# Fitting a nanobody to a BrnT family toxin

This site on a BrnT family toxin from Rhodobacterales poses a mixed chemical problem: nonpolar side chains lie beside acidic ones, and a binder must cover the first without burying the second unpaired. All structures and binding effects here are inferred by computation, not observed in experiments.

Target: MRFSWDEAKREAVLAKHGIDFVDILPMFAGRLLVIPSHRDEPRWLAIGMVDGLEYAVVFTRRGDELRLISARRAKRNERRHYHAHEP

Starting nanobody: EVQLVESGGGLVQAGGSLRLSCAASGSSSLFPYLRWYRQAPGKQRELVASIAGDSIIYYVDSVKGRFTISRDNAENTLYLQMNSLKPEDTAVYYCWDKPSINDPNEYWGQGTQVTVSS

In silico complex, binder last:
Amino acid sequence: MRFSWDEAKREAVLAKHGIDFVDILPMFAGRLLVIPSHRDEPRWLAIGMVDGLEYAVVFTRRGDELRLISARRAKRNERRHYHAHEP
Amino acid sequence: EVQLVESGGGLVQAGGSLRLSCAASGSSSLFPYLRWYRQAPGKQRELVASIAGDSIIYYVDSVKGRFTISRDNAENTLYLQMNSLKPEDTAVYYCWDKPSINDPNEYWGQGTQVTVSS
């Protein structure tokens, strides 16, 4: 699985949320809750876990590549929804 | 306690290839979060490629399509295959390893020199 992002956006998200895109990539190796995030473009919101913490990531697909657009900690109701569907 | 040792660096002409290796020694295995960094003279150390587990892979734009990161769990070794090398790839290359993203401990190799002549 391959990833990309706009470097300026990575820096902005890191400054705003304290989250570096490269650090949260491992969440895509585990179970994800994926929902549509945008009506005009194929954007998705993924909820997943890294090191015991839940993250919410906006992404789009470019071929076999996932392009990260934004990242933050998952909100309380997103965390609840994510865990309600655990196997 | 984890010791990381890089090898495979050297002098190569532009357009050439090198394969870097990083092995853990002692009683430890490589941890799941593995990266290659590089540092050119007078520059800050920069990320080159990252692999988490066996399948979560990232490359910086300047090396996409030319470099391939991989790991071999049986040999306990991280690799970086570098093709179509350019003079701007000249740097000391370091492997990096971490048990989890939030672990305060990170482990660095001592580095291997890659020099690409025009």

Numbering is sequential along each chain, not an antibody scheme. Each step mutates the parent sequence, meaning the best design so far. Mutated residues belong to the nanobody, and the residues they contact belong to the target.

## Around the target's Pro26

Q: Step 1 changes Tyr33 to Trp and Ile56 to Leu. Tyr33 (CDR1) rests on Pro26, and Ile56 (CDR2) on Phe3, Leu25, Pro26 and Ala29. How does the pair fare?

A: It ranks lower, and no reliable pose emerges. The bulkier ring may fit poorly, but the two effects cannot be separated.

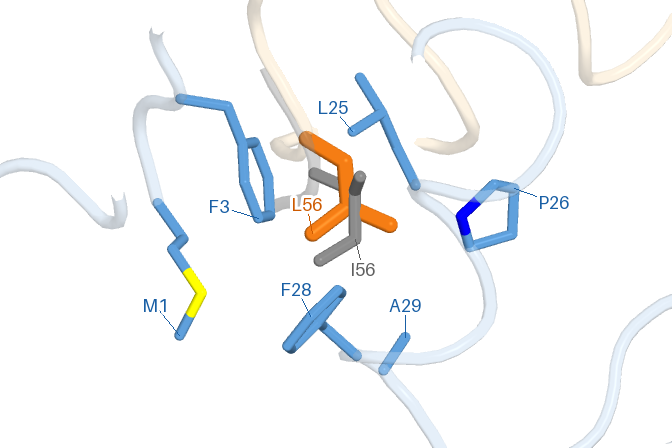
Ile56 to Leu near Phe3, Leu25 and Pro26, with old side chains gray, new ones orange and target residues blue. Dashes in these pictures mark polar contacts in a single prediction; the discussion ignores those that don't recur across predictions.

Q: What follows in step 2 from Tyr33 to Leu, on Pro26, and Ser100 to Tyr, where the CDR3 serine hydrogen-bonds to Asp51?

A: The variant is a far poorer predicted binder. Its placement is uncertain, though a large ring may be unable to reproduce serine's short-range bond.

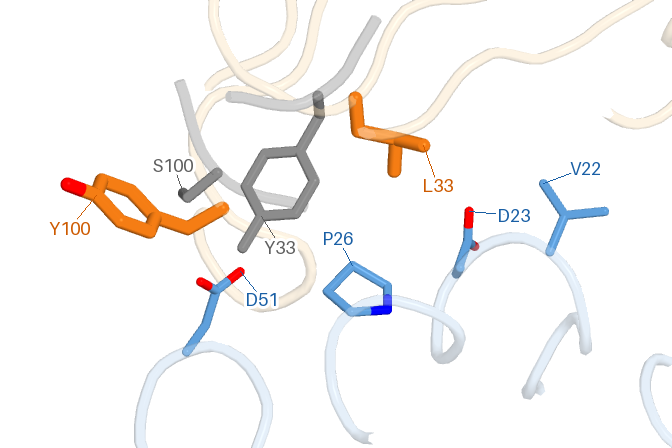
Tyr33 to Leu and Ser100 to Tyr, with target Val22, Asp23, Pro26 and Asp51.

Q: Step 3 takes Ile56 to Lys, on the nonpolar patch, and Tyr59 to Gly, at a CDR2 position without steady contact. What happens?

A: The pair is predicted to be very harmful, leaving no dependable pose. Burying a charge could be costly, and glycine could loosen CDR2.

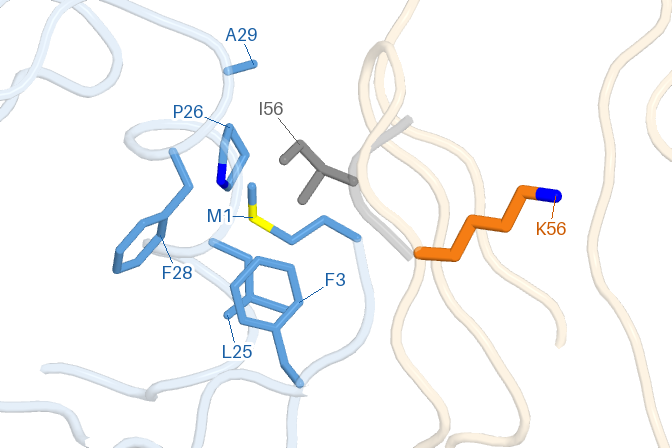
Ile56 to Lys, overlaid on the parent's pose, near target Phe3, Leu25, Pro26 and Ala29.

Q: Step 4 changes the patch-covering Ile56 to Gly, and Asp103 to Tyr at a CDR3 position with no lasting contact. What is the result?

A: The modelled interface deteriorates. Gly56 only grazes Pro26, Tyr103 stays unengaged, and the pose shifts. Nanobody Lys64 loses its salt bridge to Glu65, while nanobody Arg35 leaves Val22, pairing with Asp20 but nearing the like-charged Arg10. Ile56 probably helps anchor the original arrangement.

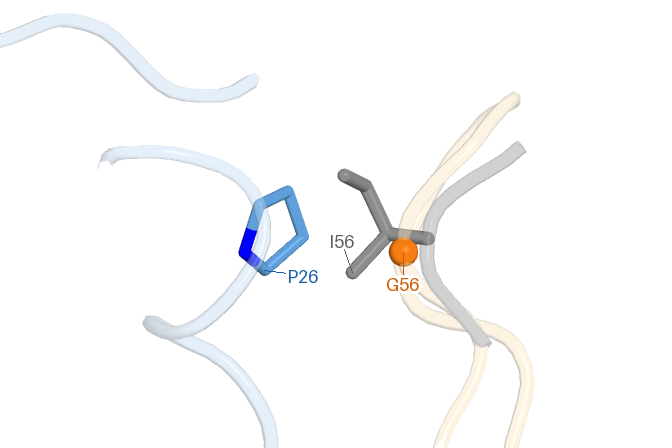
Ile56 to Gly beside target Pro26, with the old binder overlaid on the new pose.

Q: Step 5 combines Tyr33 to Phe, Ser55 to Thr and Tyr59 to Arg. Tyr33 lies on Pro26, Ser55 brushes Met1, and Tyr59 has no steady partner. How does it rank?

A: Far lower. The model cannot place the variant with confidence, so contacts offer no explanation.

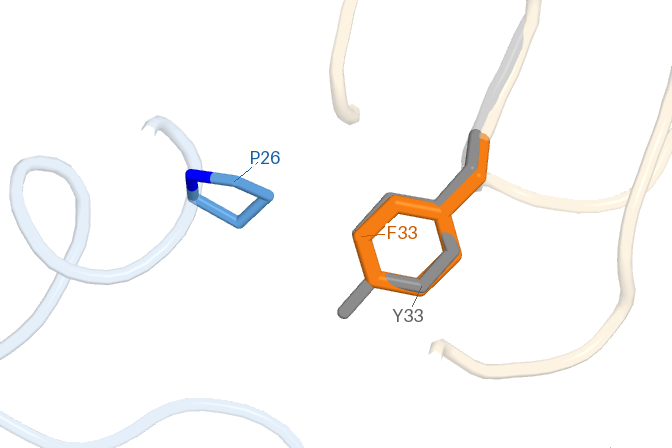
Tyr33 to Phe, overlaid on the parent's pose, beside target Pro26.

## The target's first strand and Asp51 loop

Q: Step 6 changes Ser55 to Asn and Asn102 to Arg. Ser55 skims Met1, and Asn102 (CDR3) skims Asp51 and Leu53. What do the mutations do?

A: Together they are predicted to be helpful, and both enter the parent sequence. Asn55 forms a backbone-to-backbone hydrogen bond with Met1, and Arg102 lies against Leu53, plausibly using its long hydrocarbon stem. Either could supply the gain.

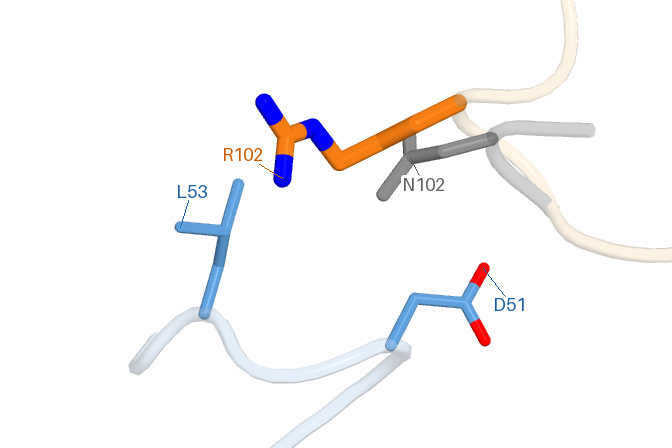
Asn102 to Arg beside target Asp51 and Leu53.

Q: In step 7, what comes of Ser50 to Thr and Ser100 to Asp, when Ser50 (CDR2) grazes Val22 and Ser100 now rests against Asp51?

A: The variant is a poorer predicted binder. Thr50 packs against Val22 and Tyr33 adds packing on Asp51, but Asp100 puts a negative charge beside that same aspartate. Repulsion likely outweighs the extra contact.

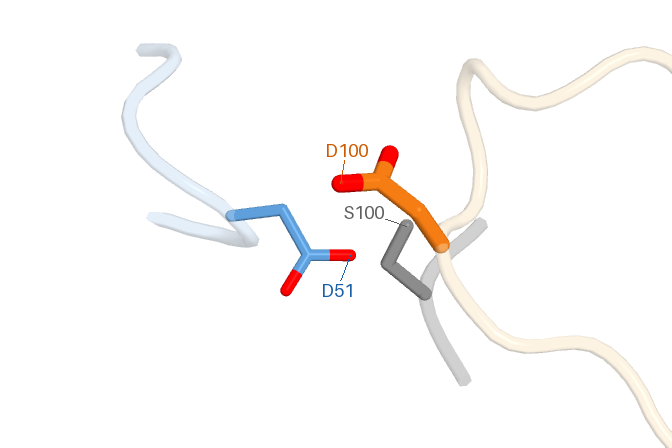
Ser100 to Asp beside target Asp51.

Q: Step 8 changes Ser50 to Asp, near Val22, and Ile57 to Val, whose CDR2 backbone bonds to that of Met1. How does the interface respond?

A: The modelled interface deteriorates sharply, with no trustworthy pose. A carboxylate beside nonpolar Val22 is a plausible cause, though valine may contribute.

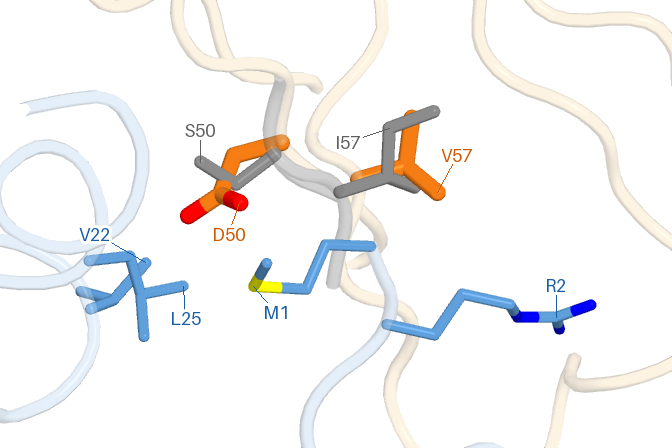
Ile57 to Val and Ser50 to Asp, overlaid on the parent's pose, with target Met1, Arg2, Val22 and Leu25.

## The nonpolar patch and its borders

Q: Step 9 brings Tyr33 to Lys, Ile56 to Leu and Tyr59 to Ile. Here Tyr33 touches Pro26 and bonds to Asp51; Ile56 covers Phe3, Leu25, Phe28 and Ala29; Tyr59 brushes Arg2. What is the net effect?

A: The set is predicted to be harmless, ranking about level, and the parent stays. Lys33 keeps Pro26 and bonds to Asp23's backbone, Leu56 covers Met1, Phe3, Pro26 and Ala29, and Ile59 grazes Arg2 and Phe3. Nanobody Tyr58 gains Ser4 while Ile101 loses Val50. Leucine can apparently serve at 56, and 33 need not be aromatic.

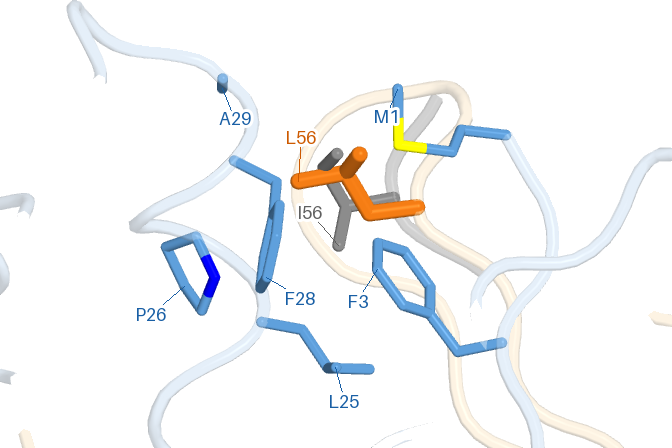
Ile56 to Leu among target Met1, Phe3, Leu25, Pro26, Phe28 and Ala29.

Q: Step 10 makes three CDR2 mutations: Ala52 to Val on Pro26, Asn55 to Asp at the Met1 bond, and Ile56 to Val on the patch. Where does it rank?

A: Far lower. Val52 keeps Pro26, but Asp55 loses steady contact and Val56 reaches only Leu25 and Pro26. Thinner coverage of the patch probably contributes.

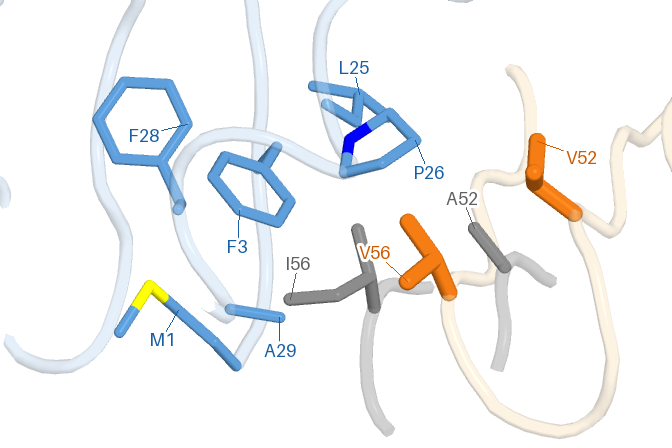
Ile56 to Val and Ala52 to Val, with target Phe3, Leu25, Pro26, Phe28 and Ala29.

Q: Step 11 changes Ala52 to Met, Ser100 to His and Ile101 to His. Ala52 meets Pro26, Ser100 meets Asp51, and Ile101 (CDR3) lies on Asp23 and Val50, its backbone bonded to Asp51. What is predicted?

A: The trio is predicted to be very harmful. Yet Met52 keeps Pro26, His100 bonds to Asp51, and His101 keeps the old contacts and adds a bond to Tyr55. The contacts do not explain the drop.

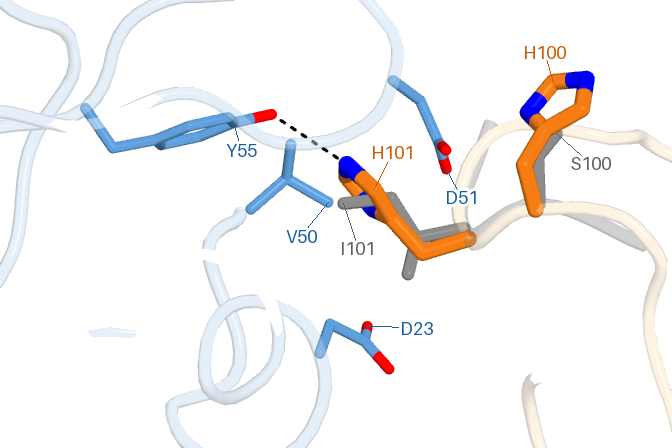
Ile101 to His and Ser100 to His, with target Asp23, Val50, Asp51 and Tyr55.

Q: Step 12 tries Ala52 to Tyr, on Pro26, and Ile101 to Phe, on Asp23 and Val50. How do two rings fare?

A: The modelled interface improves, and both are carried forward. Tyr52 spans Pro26 and Ala29, while Phe101 keeps the old contacts and adds Tyr55. Ser100 and the Arg102 backbone gain hydrogen bonds to Asp51 as Tyr33 loses its own. Broader packing may explain the shared gain.

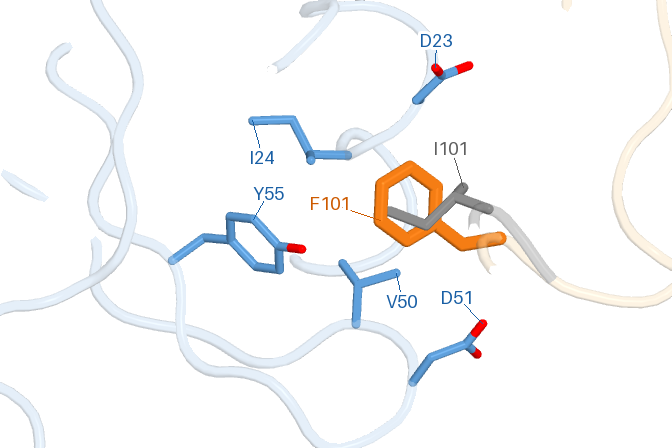
Ile101 to Phe among target Asp23, Ile24, Val50, Asp51 and Tyr55.

## CDR2 along the target's strand and helix

Q: Step 13 changes Asn55 to Asp, at the Met1 backbone bond, and Tyr58 to Asn, where the ring rests on Ser4 and Trp5. What results?

A: The variant ranks lower. Asp55 keeps the bond, and Asn58 touches Phe3 and Trp5 and bonds to Phe3's backbone, but Ser100 loses its bond to Asp51. A small amide may be a poor substitute for the ring's surface.

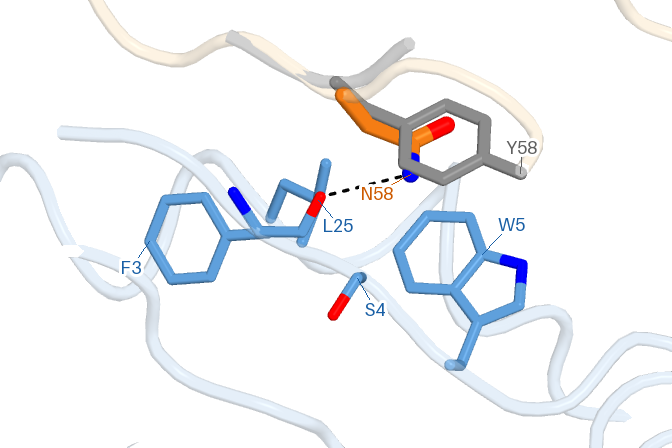
Tyr58 to Asn near target Phe3, Ser4, Trp5 and Leu25.

Q: Tyr52 covers Pro26 and Ala29, and Ile57 makes backbone bonds with Met1 and Phe3. What does step 14, Tyr52 to Arg with Ile57 to Val, produce?

A: A far poorer predicted binder, without a settled pose. Charge may suit this nonpolar spot badly, although Val57 also appeared in step 8.

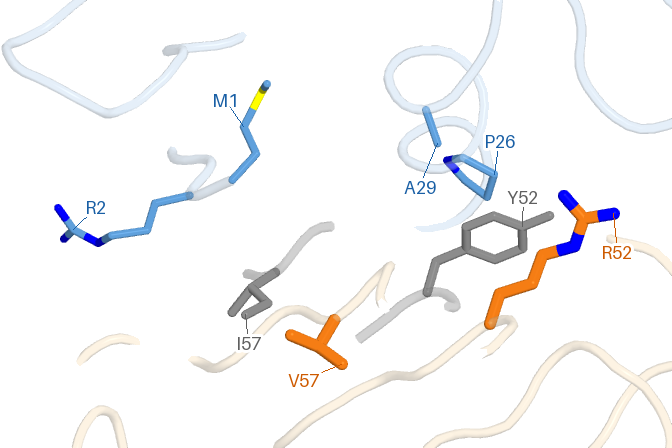
Tyr52 to Arg and Ile57 to Val, with target Met1, Arg2, Pro26 and Ala29.

Q: Step 15 pairs Tyr52 to Phe, over Pro26 and Ala29, with Ile56 to Pro, on the patch. What is the effect?

A: The modelled interface deteriorates greatly, and no pose is dependable. Proline may distort the backbone next to Ile57's hydrogen bonds.

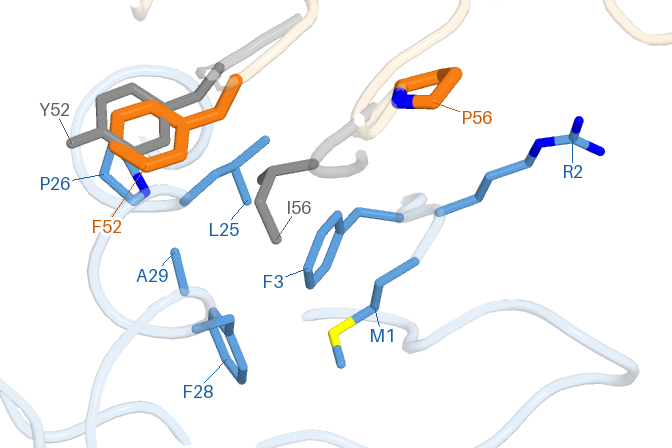
Ile56 to Pro and Tyr52 to Phe, overlaid on the parent's pose, with target Phe3, Leu25, Pro26 and Ala29.

Q: Step 16 changes Tyr52 to Trp, Tyr58 to Arg and Ser100 to Thr, whose respective partners are Pro26 and Ala29, Ser4 and Trp5, and Asp51. How does it compare?

A: It ranks far lower and cannot be placed reliably. Three contacts are altered at once, so the cause is unresolved.

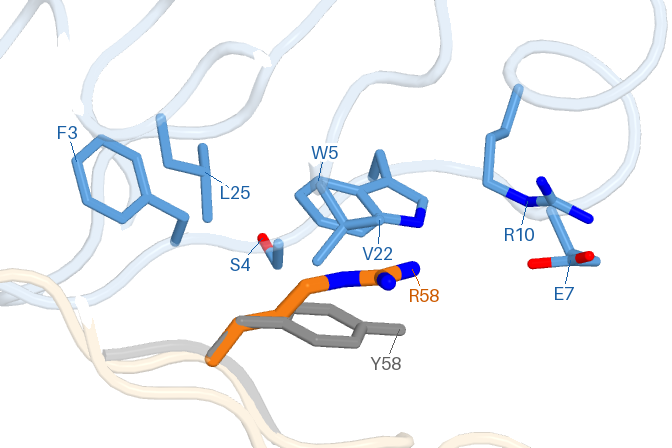
Tyr58 to Arg, overlaid on the parent's pose, near target Phe3, Ser4, Trp5 and Arg10.

## CDR1 and CDR3 at the rim

Q: Step 17 changes Ser29 to Arg (CDR1), Tyr33 to Gly and Pro99 to Lys (CDR3). Only Tyr33 has a steady contact, with Pro26. What happens?

A: The variant is a better predicted binder, and all three mutations are kept. None of the new residues touches the target steadily, so contacts do not explain the gain. Added positive charge might complement the acidic site, and Tyr52 may make Tyr33 dispensable.

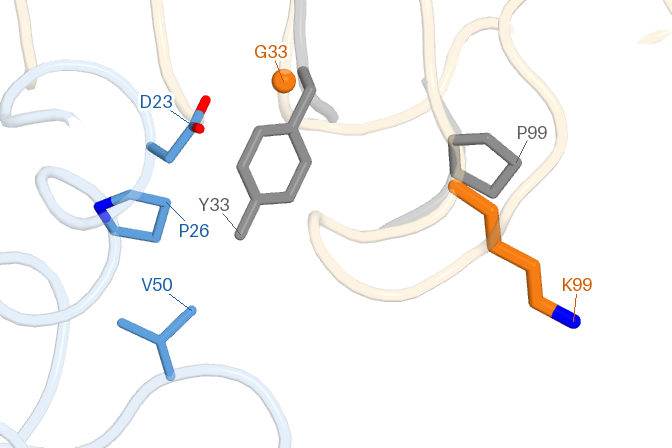
Tyr33 to Gly and Pro99 to Lys, with target Asp23, Pro26 and Val50.

## What this target wants

The best design combines steps 6, 12 and 17. It ranks far higher than the start, and its interface is predicted with confidence.

Final nanobody: EVQLVESGGGLVQAGGSLRLSCAASGSSRLFPGLRWYRQAPGKQRELVASIYGDNIIYYVDSVKGRFTISRDNAENTLYLQMNSLKPEDTAVYYCWDKKSFRDPNEYWGQGTQVTVSS

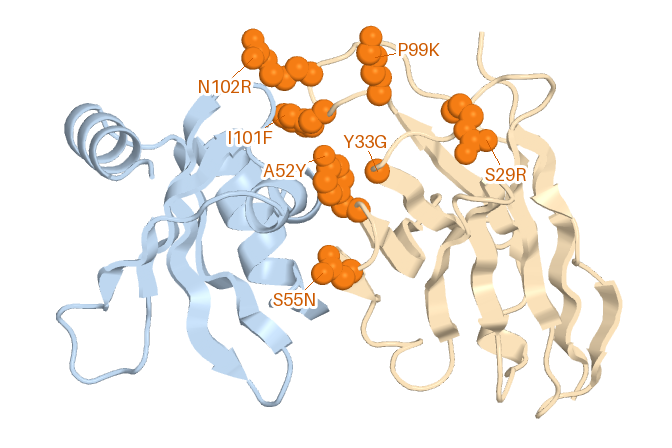
The final complex, target pale blue and nanobody pale orange, with side chains that differ from the start as orange spheres.

The predictions favor a nonpolar side chain of isoleucine or leucine size at nanobody position 56, over the target's Phe3 patch. They favor aromatic rings around it and in CDR3: Tyr52 on Pro26 and Ala29, Tyr58 on Ser4 and Trp5, and Phe101 on Asp23 and Val50. Position 33 needs no ring in the final setting.

Polar contacts complete the modelled interface. The backbones of Asn55 and Ile57 pair with the target's first strand, while Ser100, the Phe101 backbone and Arg102 bond to its Asp51. Nanobody Arg35 and Lys64, never mutated, form salt bridges with Asp23 and Glu65, and Arg35 and framework Leu47 cover Val22.

The predictions disfavor acidic residues facing the target's Asp51 or Val22, replacing Tyr58, and a small, charged or proline residue at 56. Every step changes several residues, so these preferences remain inferences from combinations.